Client: The surface my nanobody covers is a largely nonpolar patch of helices and strands, edged with charged residues, on a ribosomal protein eL8/eL30/eS12/Gadd45 domain-containing protein from Ligilactobacillus pobuzihii.

The target is: MRARKVITGTDTVLKQVRARQVVLVFVANNCAENTRKRFNDKCRSYDISLSQVYSEREISTAIGQKRSVIAVTDKGFGRKMLELLST

The starting nanobody is: QVQLVESGGGLVQAGGSLRLSCAVSGRTSSNYVAGWFRQAPGKEREFVATINGSGRGTLYADSVKGRFTISRDTAKNMVFLQMNSLKIEDTALYYCAVDDSSHFPLGFLDGVYDYWGQGTQVTVSS

Predicted starting complex, target first:
């Protein structure tokens, strides 16, 4: 189920943002305000890209678990995804 | 109602090429995401390639990048996987899948896809 290029979960993703081990973070656009603020602040501080184009339902369906935060760890996938999202 | 039928599989020697086709029938939006996945015996199903509705955005698994090309023919409602420089480890049952709700670029995750074909076997011999 889990792709080797994605990690999930608020705490796990936050740890990897601080370690600069992720390229792109998806935070659900309907998550709690404090979660949104935490990730916006941390991603900005560590120069990690963040997207809120997906709801919690959309993220959860894609990964098969109830999650509001996921992150892409693979540089190639992450950079390509950022390019595709900008259009 | 949406049905996916894969074809083009078969037996091929290492270094050879095959082209897989996926015929998509039934009602779909014009902007669906398509993908190819594969499963070898005793292994988990793994991502191969995905393509967005316009056909311009693609993503590939590292193991096939440079060797495989996903494409589509919107007029014929077909999705293709051109497989070159085939290796023994490419042996698997290959599945076509479609996501009507356009979750691109998350199409590398199999949970994105609403509809799946029954698969076509690719066997690469030495």
């Amino acid at each position: 189920m889990r792709a080797r290029k994605v990690i999930t979960g608020t705490d796990t993703v936050l740890k990897q943002v601080r370690a600069r081990q992720v390229v792109l973070v998806f935070v659900a656009n309907n998550c709690a305000e404090n979660t949104r603020k935490r990730f916006n602040d941390k991603c900005r501080s560590y120069d990690i890209s963040l997207s809120q184009v997906y709801s919690e339902r959309e993220i959860s369906t894609a990964i098969g678990q109830k999650r509001s935060v996921i992150a892409v760890t693979d540089k190639g996938f992450g950079r390509k995804m950022l390019e595709l999202l900008s259009t | 109602q949406v049905q996916l039928v894969e074809s083009g599989g078969g037996l091929v020697q290492a270094g050879g090429s095959l082209r897989l086709s996926c015929a998509v029938s039934g009602r779909t939006s014009s902007n669906y995401v398509a993908g190819w996945f594969r499963q070898a015996p005793g292994k988990e199903r793994e991502f191969v390639a995905t393509i967005n509705g316009s056909g311009r955005g693609t993503l590939y698994a590292d193991s096939v990048k440079g060797r495989f090309t996903i494409s589509r023919d919107t007029a014929k409602n077909m999705v293709f996987l051109q497989m070159n420089s085939l290796k023994i480890e490419d042996t698997a049952l290959y599945y076509c899948a479609v996501d009507d709700s356009s979750h691109f670029p998350l199409g590398f995750l199999d949970g994105v896809y609403d509809y799946w074909g029954q698969g076509t076997q690719v066997t690469v011999s030495s």

Consultant: The structures and binding effects we discuss are all computed, not measured. Numbering runs sequentially along each chain, with no antibody scheme, and substitutions are always in the binder.

Client: In CDR3, L109 rests against target A62. Would L109R be a gain or a loss for binding?

Consultant: A predicted loss. The variant has no reliable placement on the target, so its contacts are unknown. A long, charged side chain probably suits this nonpolar spot poorly.

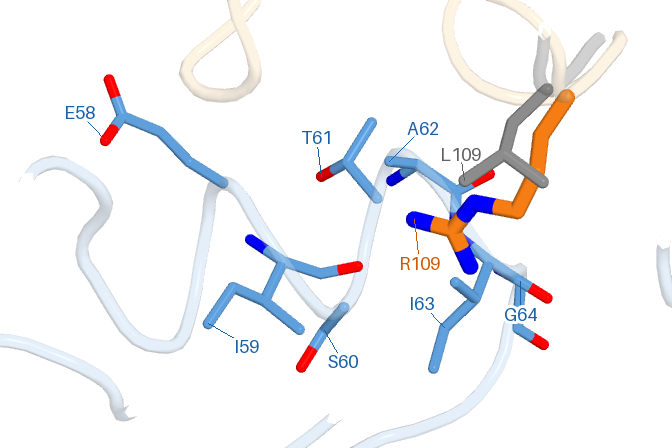
L109R is overlaid on the earlier pose near target T61, A62 and I63, with the old side chain gray, the new one orange and the target blue. In every panel, a dashed line is a polar contact in that particular model; only those that persist from model to model count as bonds in the text.

Client: Binder F104 lies against target L84, and its backbone hydrogen-bonds to target Y54. What's the likely effect of F104H?

Consultant: Likely a loss in binding, with no dependable pose. Histidine keeps a ring, but a smaller, more polar one may cover L84 less well.

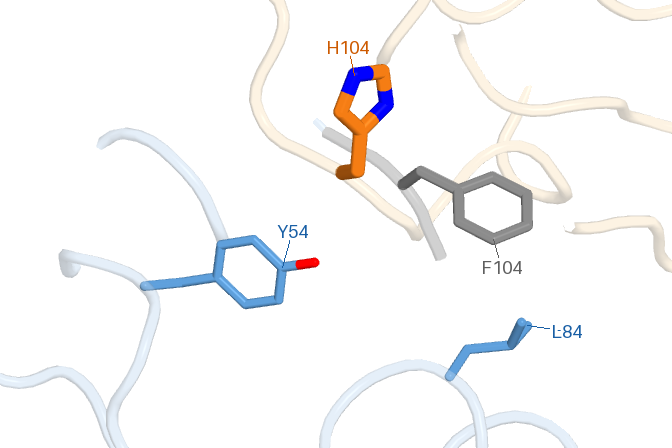
F104H is overlaid on the earlier pose beside target Y54 and L84.

Client: Binder G111 just grazes target T61 and A62. Should G111E be considered a gain-of-binding variant?

Consultant: No, it is predicted to lose binding. Its placement is uncertain, but there may be little room for glutamate, or the loop may need glycine's flexibility.

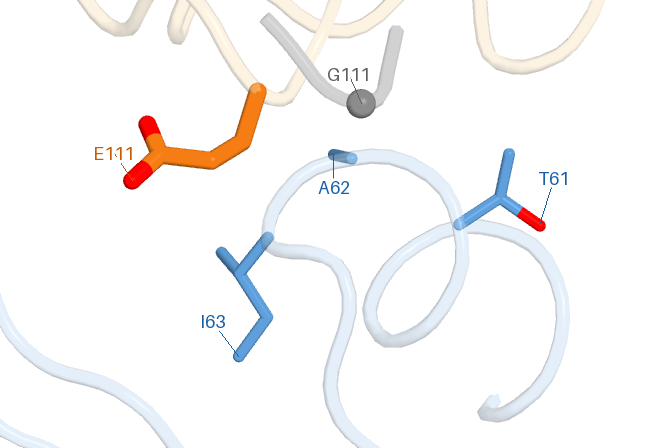
G111E is shown with target T61, A62 and I63.

Client: Binder F108 nestles among target A3, V6, F77 and M81. Would F108S be a gain or a loss?

Consultant: A large predicted loss, and no clear binding mode emerges. Small, polar serine presumably leaves that greasy hollow unfilled.

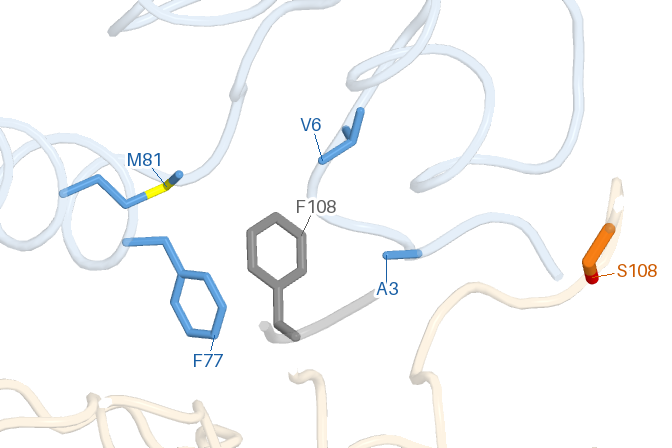
F108S is overlaid on the earlier pose among target A3, V6, F77 and M81.

Client: L59, in CDR2, leans on target K80, while binder L109 meets target A62. What's the likely effect of L59S+L109G?

Consultant: Likely a large loss in binding, without a trustworthy pose. Both substitutions remove nonpolar bulk, and this step cannot divide the blame.

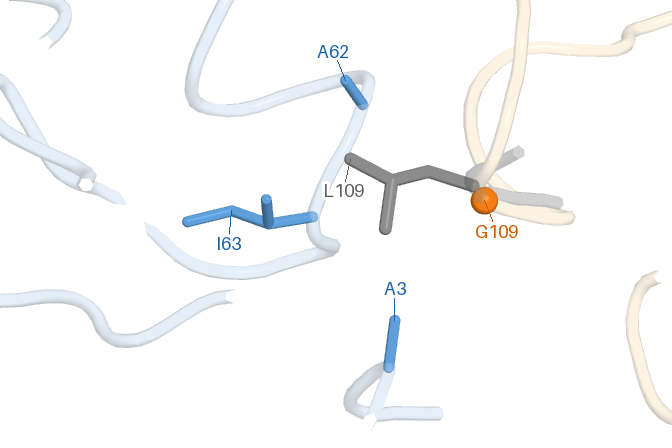
L109G is overlaid on the earlier pose near target A3, A62 and I63.

Client: Binder L106 sits against the rings of target F26 and Y54. Does L106K count as a gain-of-binding variant?

Consultant: No, it is expected to lose binding. Its contacts are unresolved, though burying a charge in this nonpolar site is a plausible cost.

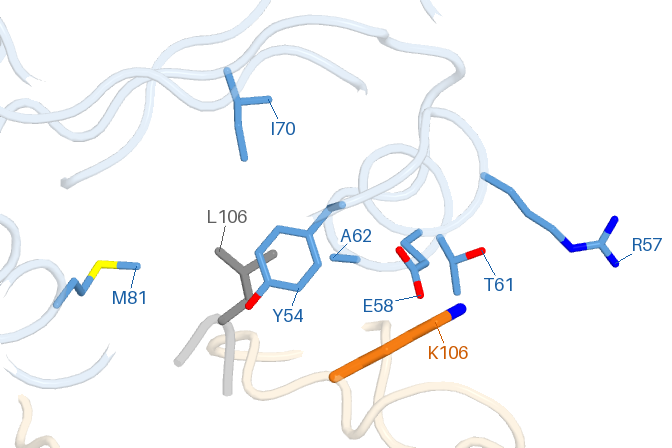
L106K is overlaid on the earlier pose near target Y54, E58, A62 and I70.

Client: Would L59N alone, changing the leucine beside target K80, be a gain or a loss?

Consultant: A computed loss, with the binder's position left in doubt. Leucine may be covering the hydrocarbon stem of K80, which a polar amide would do less well.

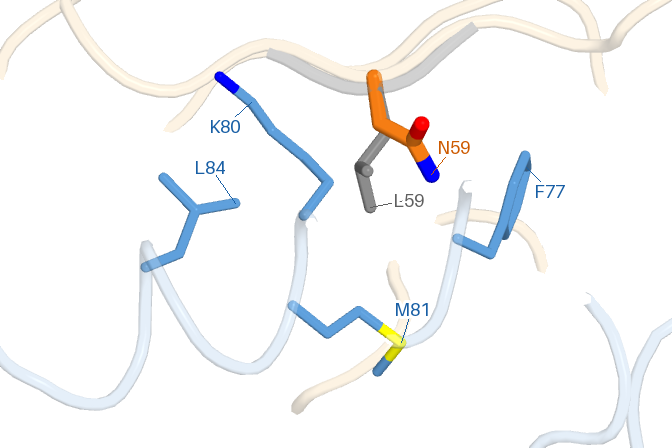
L59N is overlaid on the earlier pose near target F77, K80, M81 and L84.

Client: What's the likely effect of F108N, replacing the ring that meets target A3, V6, F77 and M81?

Consultant: Likely a loss in binding, again without a settled pose. As with serine, polarity seems unwelcome here. The starting sequence remains the working design.

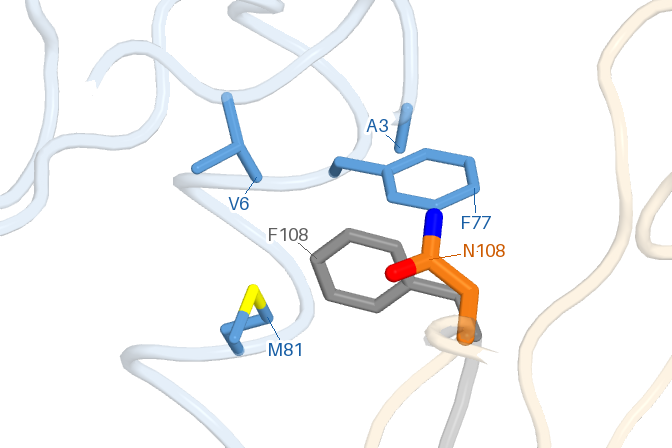
F108N is overlaid on the earlier pose among target A3, V6, F77 and M81.

Client: Binder S102 has no lasting target contact, and P105 touches target M81 and L85. Should S102R+P105L be considered a gain-of-binding variant?

Consultant: Yes, it gains predicted binding and becomes the working design. L105 keeps proline's partners, adds target F26, Y54 and L84, and makes a backbone hydrogen bond to Y54, which R102 only brushes. Binder L106 reaches target I70, and binder H103 trades its backbone bond with Y54 for a hydrogen bond to the backbone of target E58. Leucine offers more nonpolar surface and the backbone NH that proline lacks, a plausible explanation, although neither substitution is tested alone.

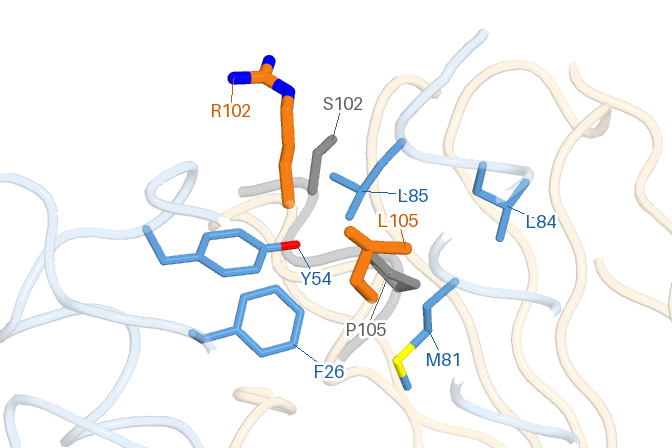
S102R+P105L is shown with target F26, Y54, M81, L84 and L85.

Client: Binder F108 now contacts target K5, V6, F77 and M81. Would F108Y be a gain or a loss?

Consultant: A large modelled loss, with no convincing placement. Tyrosine adds only a hydroxyl, so the site apparently lacks either room or a polar partner for it.

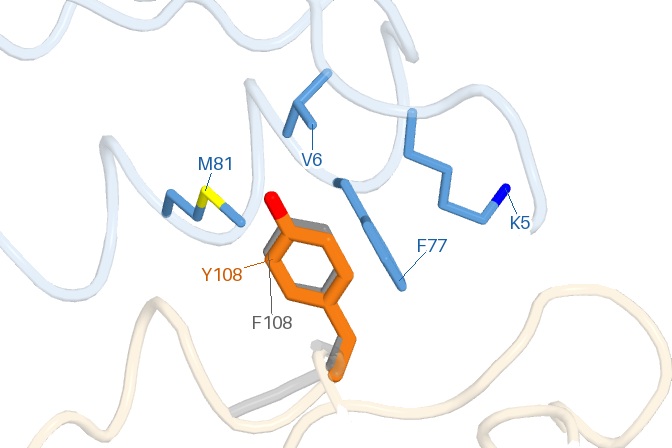
F108Y is overlaid on the earlier pose among target K5, V6, F77 and M81.

Client: Binder F108 has those same neighbours, L59 meets target K80, and binder S101 has no regular partner. What's the likely effect of L59I+S101T+F108L?

Consultant: Likely a loss in binding. Altered side-chain shape could matter, but without a reliable pose or separate variants, the cause stays open.

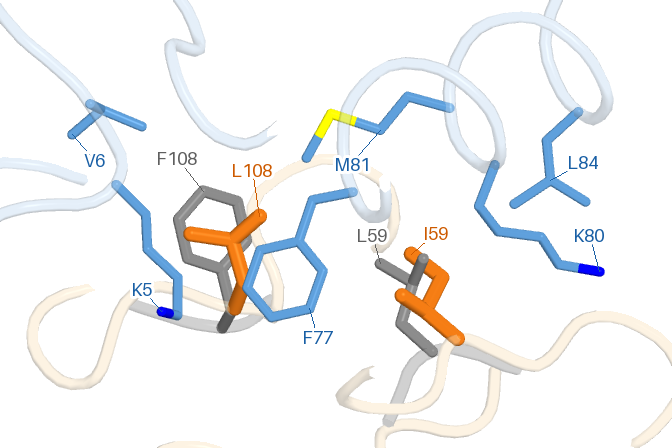
L59I+F108L is shown with target K5, V6, F77, K80, M81 and L84.

Client: Binder H103 lies along target E58 and hydrogen-bonds to its backbone. Is H103L a gain-of-binding variant?

Consultant: Yes, it is predicted to gain binding, and it is carried forward. L103 gives up that bond but fits against target Y54 and E58. Binder R102 now makes a backbone hydrogen bond to Y54 and a salt bridge with E58, so part of the benefit may come from repositioning a neighbour.

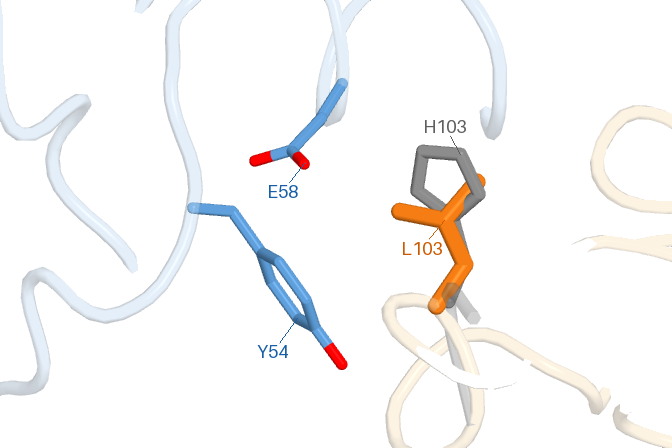
H103L is shown with target Y54 and E58.

Client: D99, in CDR3, makes no consistent contact with the target. Would D99G be a gain or a loss?

Consultant: A predicted gain, and it joins the working design. G99 has no steady partner either, so contacts don't explain the result. An effect on loop shape is possible.

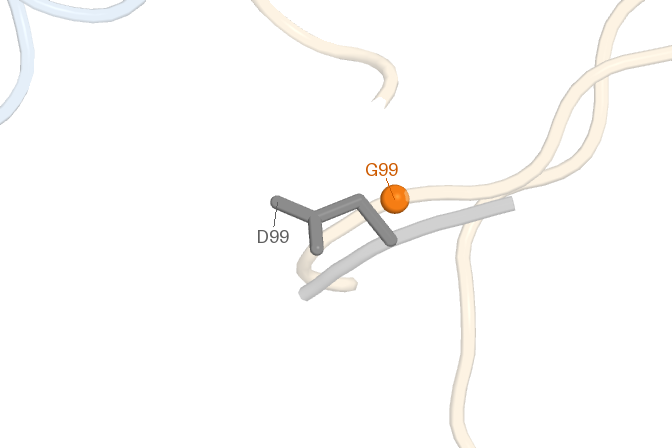
D99G is shown with no target residue near enough to draw.

Client: What's the likely effect of L109V, shortening the side chain against target A62?

Consultant: Likely a loss in binding. V109 only skims target A62 and I63. Together with the arginine result, this suggests the position needs both reach and nonpolar character.

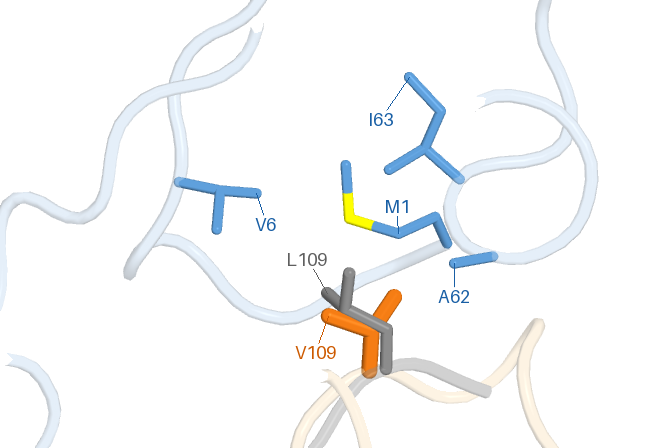
L109V is shown with target M1, V6, A62 and I63.

Client: Binder L59 now rests on target K80 and L84. Should L59R be considered a gain-of-binding variant?

Consultant: No, predicted binding falls sharply. R59 stays against K80 but exchanges L84 for target M81. Placing a positive charge beside lysine and giving up leucine's nonpolar fit may both hurt.

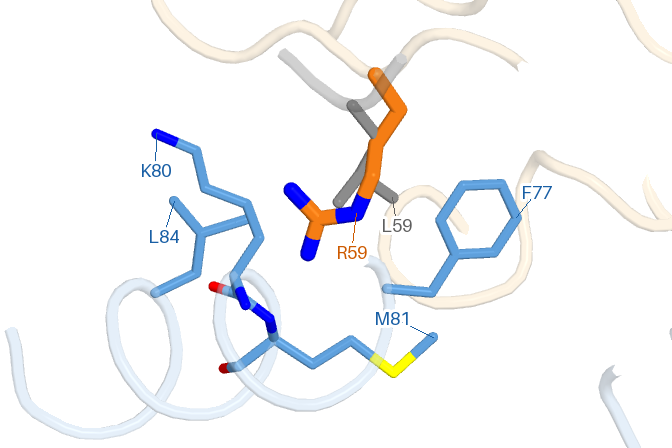
L59R is shown with target F77, K80, M81 and L84.

Client: Binder G57 grazes target L84, L103 meets target Y54 and E58, and L106 sits among target F26, Y54, A62 and I70. Would G57L+L103V+L106Y be a gain or a loss?

Consultant: A large computed loss. L57 settles against L84, but binder F104 loses its contact there. V103 keeps the same partners, while Y106 swaps I70 for target I59. Tyrosine may fit poorly, or L57 may displace F104; this step isolates neither.

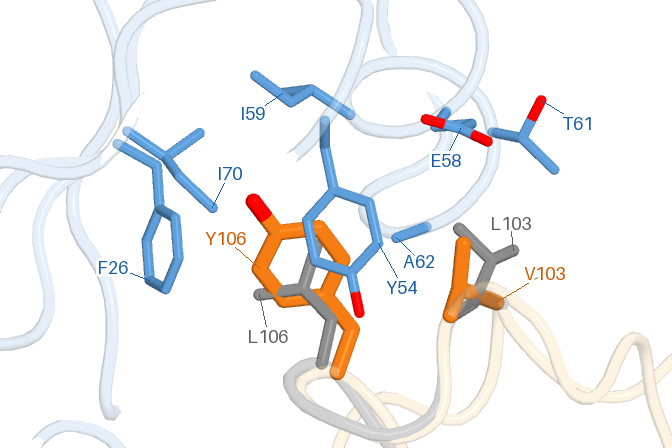
L103V+L106Y is shown with target F26, Y54, E58, I59, A62 and I70.

Client: Binder G53 has no stable contact, F108 touches target K5, F77 and M81, and binder V112 meets target A62. What's the likely effect of G53A+F108V+V112A?

Consultant: Likely a gain in binding, and all three are kept. V108 holds F77 and M81 but lets go of K5, A112 only brushes A62, and binder A53 still has no steady partner. Position 108 apparently can manage without a ring if it stays nonpolar. Valine cannot take sole credit, though, and leucine there belongs to an earlier losing combination.

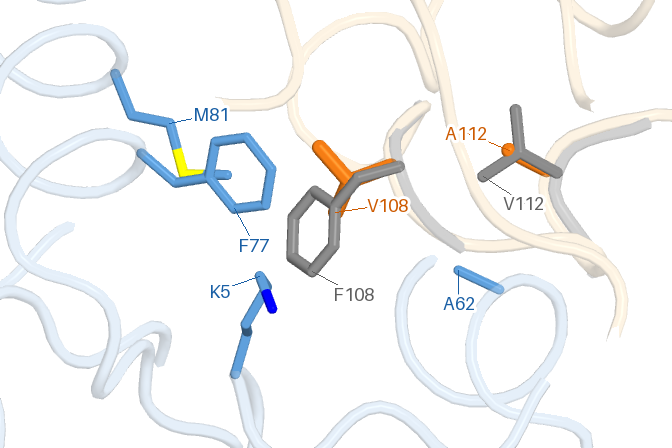
F108V+V112A is shown with target K5, A62, F77 and M81.

Client: Binder F104 lies against target L84. Is F104L a gain-of-binding variant?

Consultant: No, it is predicted to lose binding by a wide margin. L104 makes only glancing contact with target Y54 and L84. Binder L105 picks up target F26 and M81, but binder L106 loses target I70. Since histidine also fares worse, phenylalanine's large nonpolar ring may help seat the whole loop.

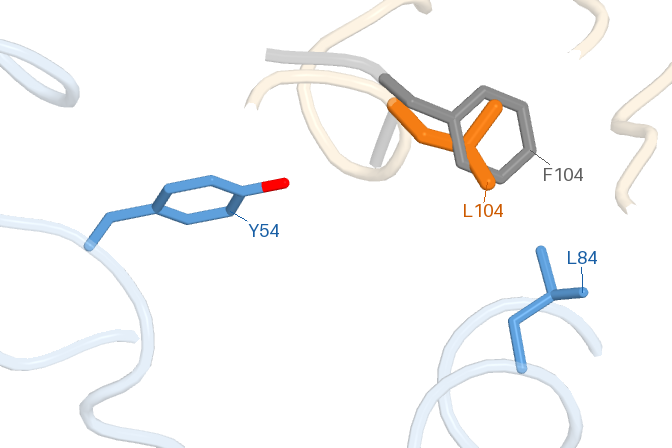
F104L is shown with target Y54 and L84.

Client: Which design comes out best overall?

Consultant: The one carrying G53A+D99G+S102R+H103L+P105L+F108V+V112A, with far better predicted binding than the start and a confidently modelled interface.

Its sequence is: QVQLVESGGGLVQAGGSLRLSCAVSGRTSSNYVAGWFRQAPGKEREFVATINASGRGTLYADSVKGRFTISRDTAKNMVFLQMNSLKIEDTALYYCAVGDSRLFLLGVLDGAYDYWGQGTQVTVSS

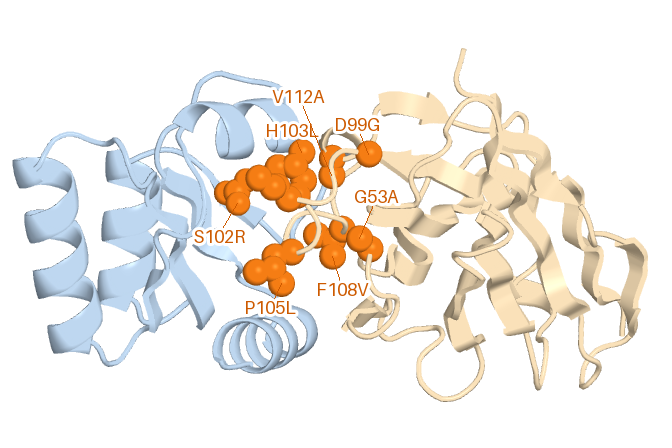
The whole final complex shows the target in pale blue, the binder in pale orange and the side chains that differ from the start as orange spheres.

Client: What does this target want from a binder?

Consultant: The predictions favor a mostly nonpolar CDR3 with closely fitted side chains. They prefer phenylalanine at 104 against target L84, leucine at 105 against target Y54, L84 and L85, and leucine at 106 among target F26, Y54, A62 and I70. Position 108 suits a nonpolar residue such as valine against target F77 and M81, and 109 suits leucine's reach toward target V6 and A62. Outside that loop, binder L59 covers target K80 and L84, and framework F47 meets target F77.

At the edge, they favor leucine at 103 beside arginine at 102, which forms a salt bridge with target E58 and a hydrogen bond to the backbone of target V53. The binder's backbone also bonds to target Y54 from 102 and 105, and to target A62 from 111, where glycine is preferred to glutamate.

They disfavor polar or charged replacements at 59, 104, 106, 108 and 109, even tyrosine at 108, and smaller side chains at 104 or 109.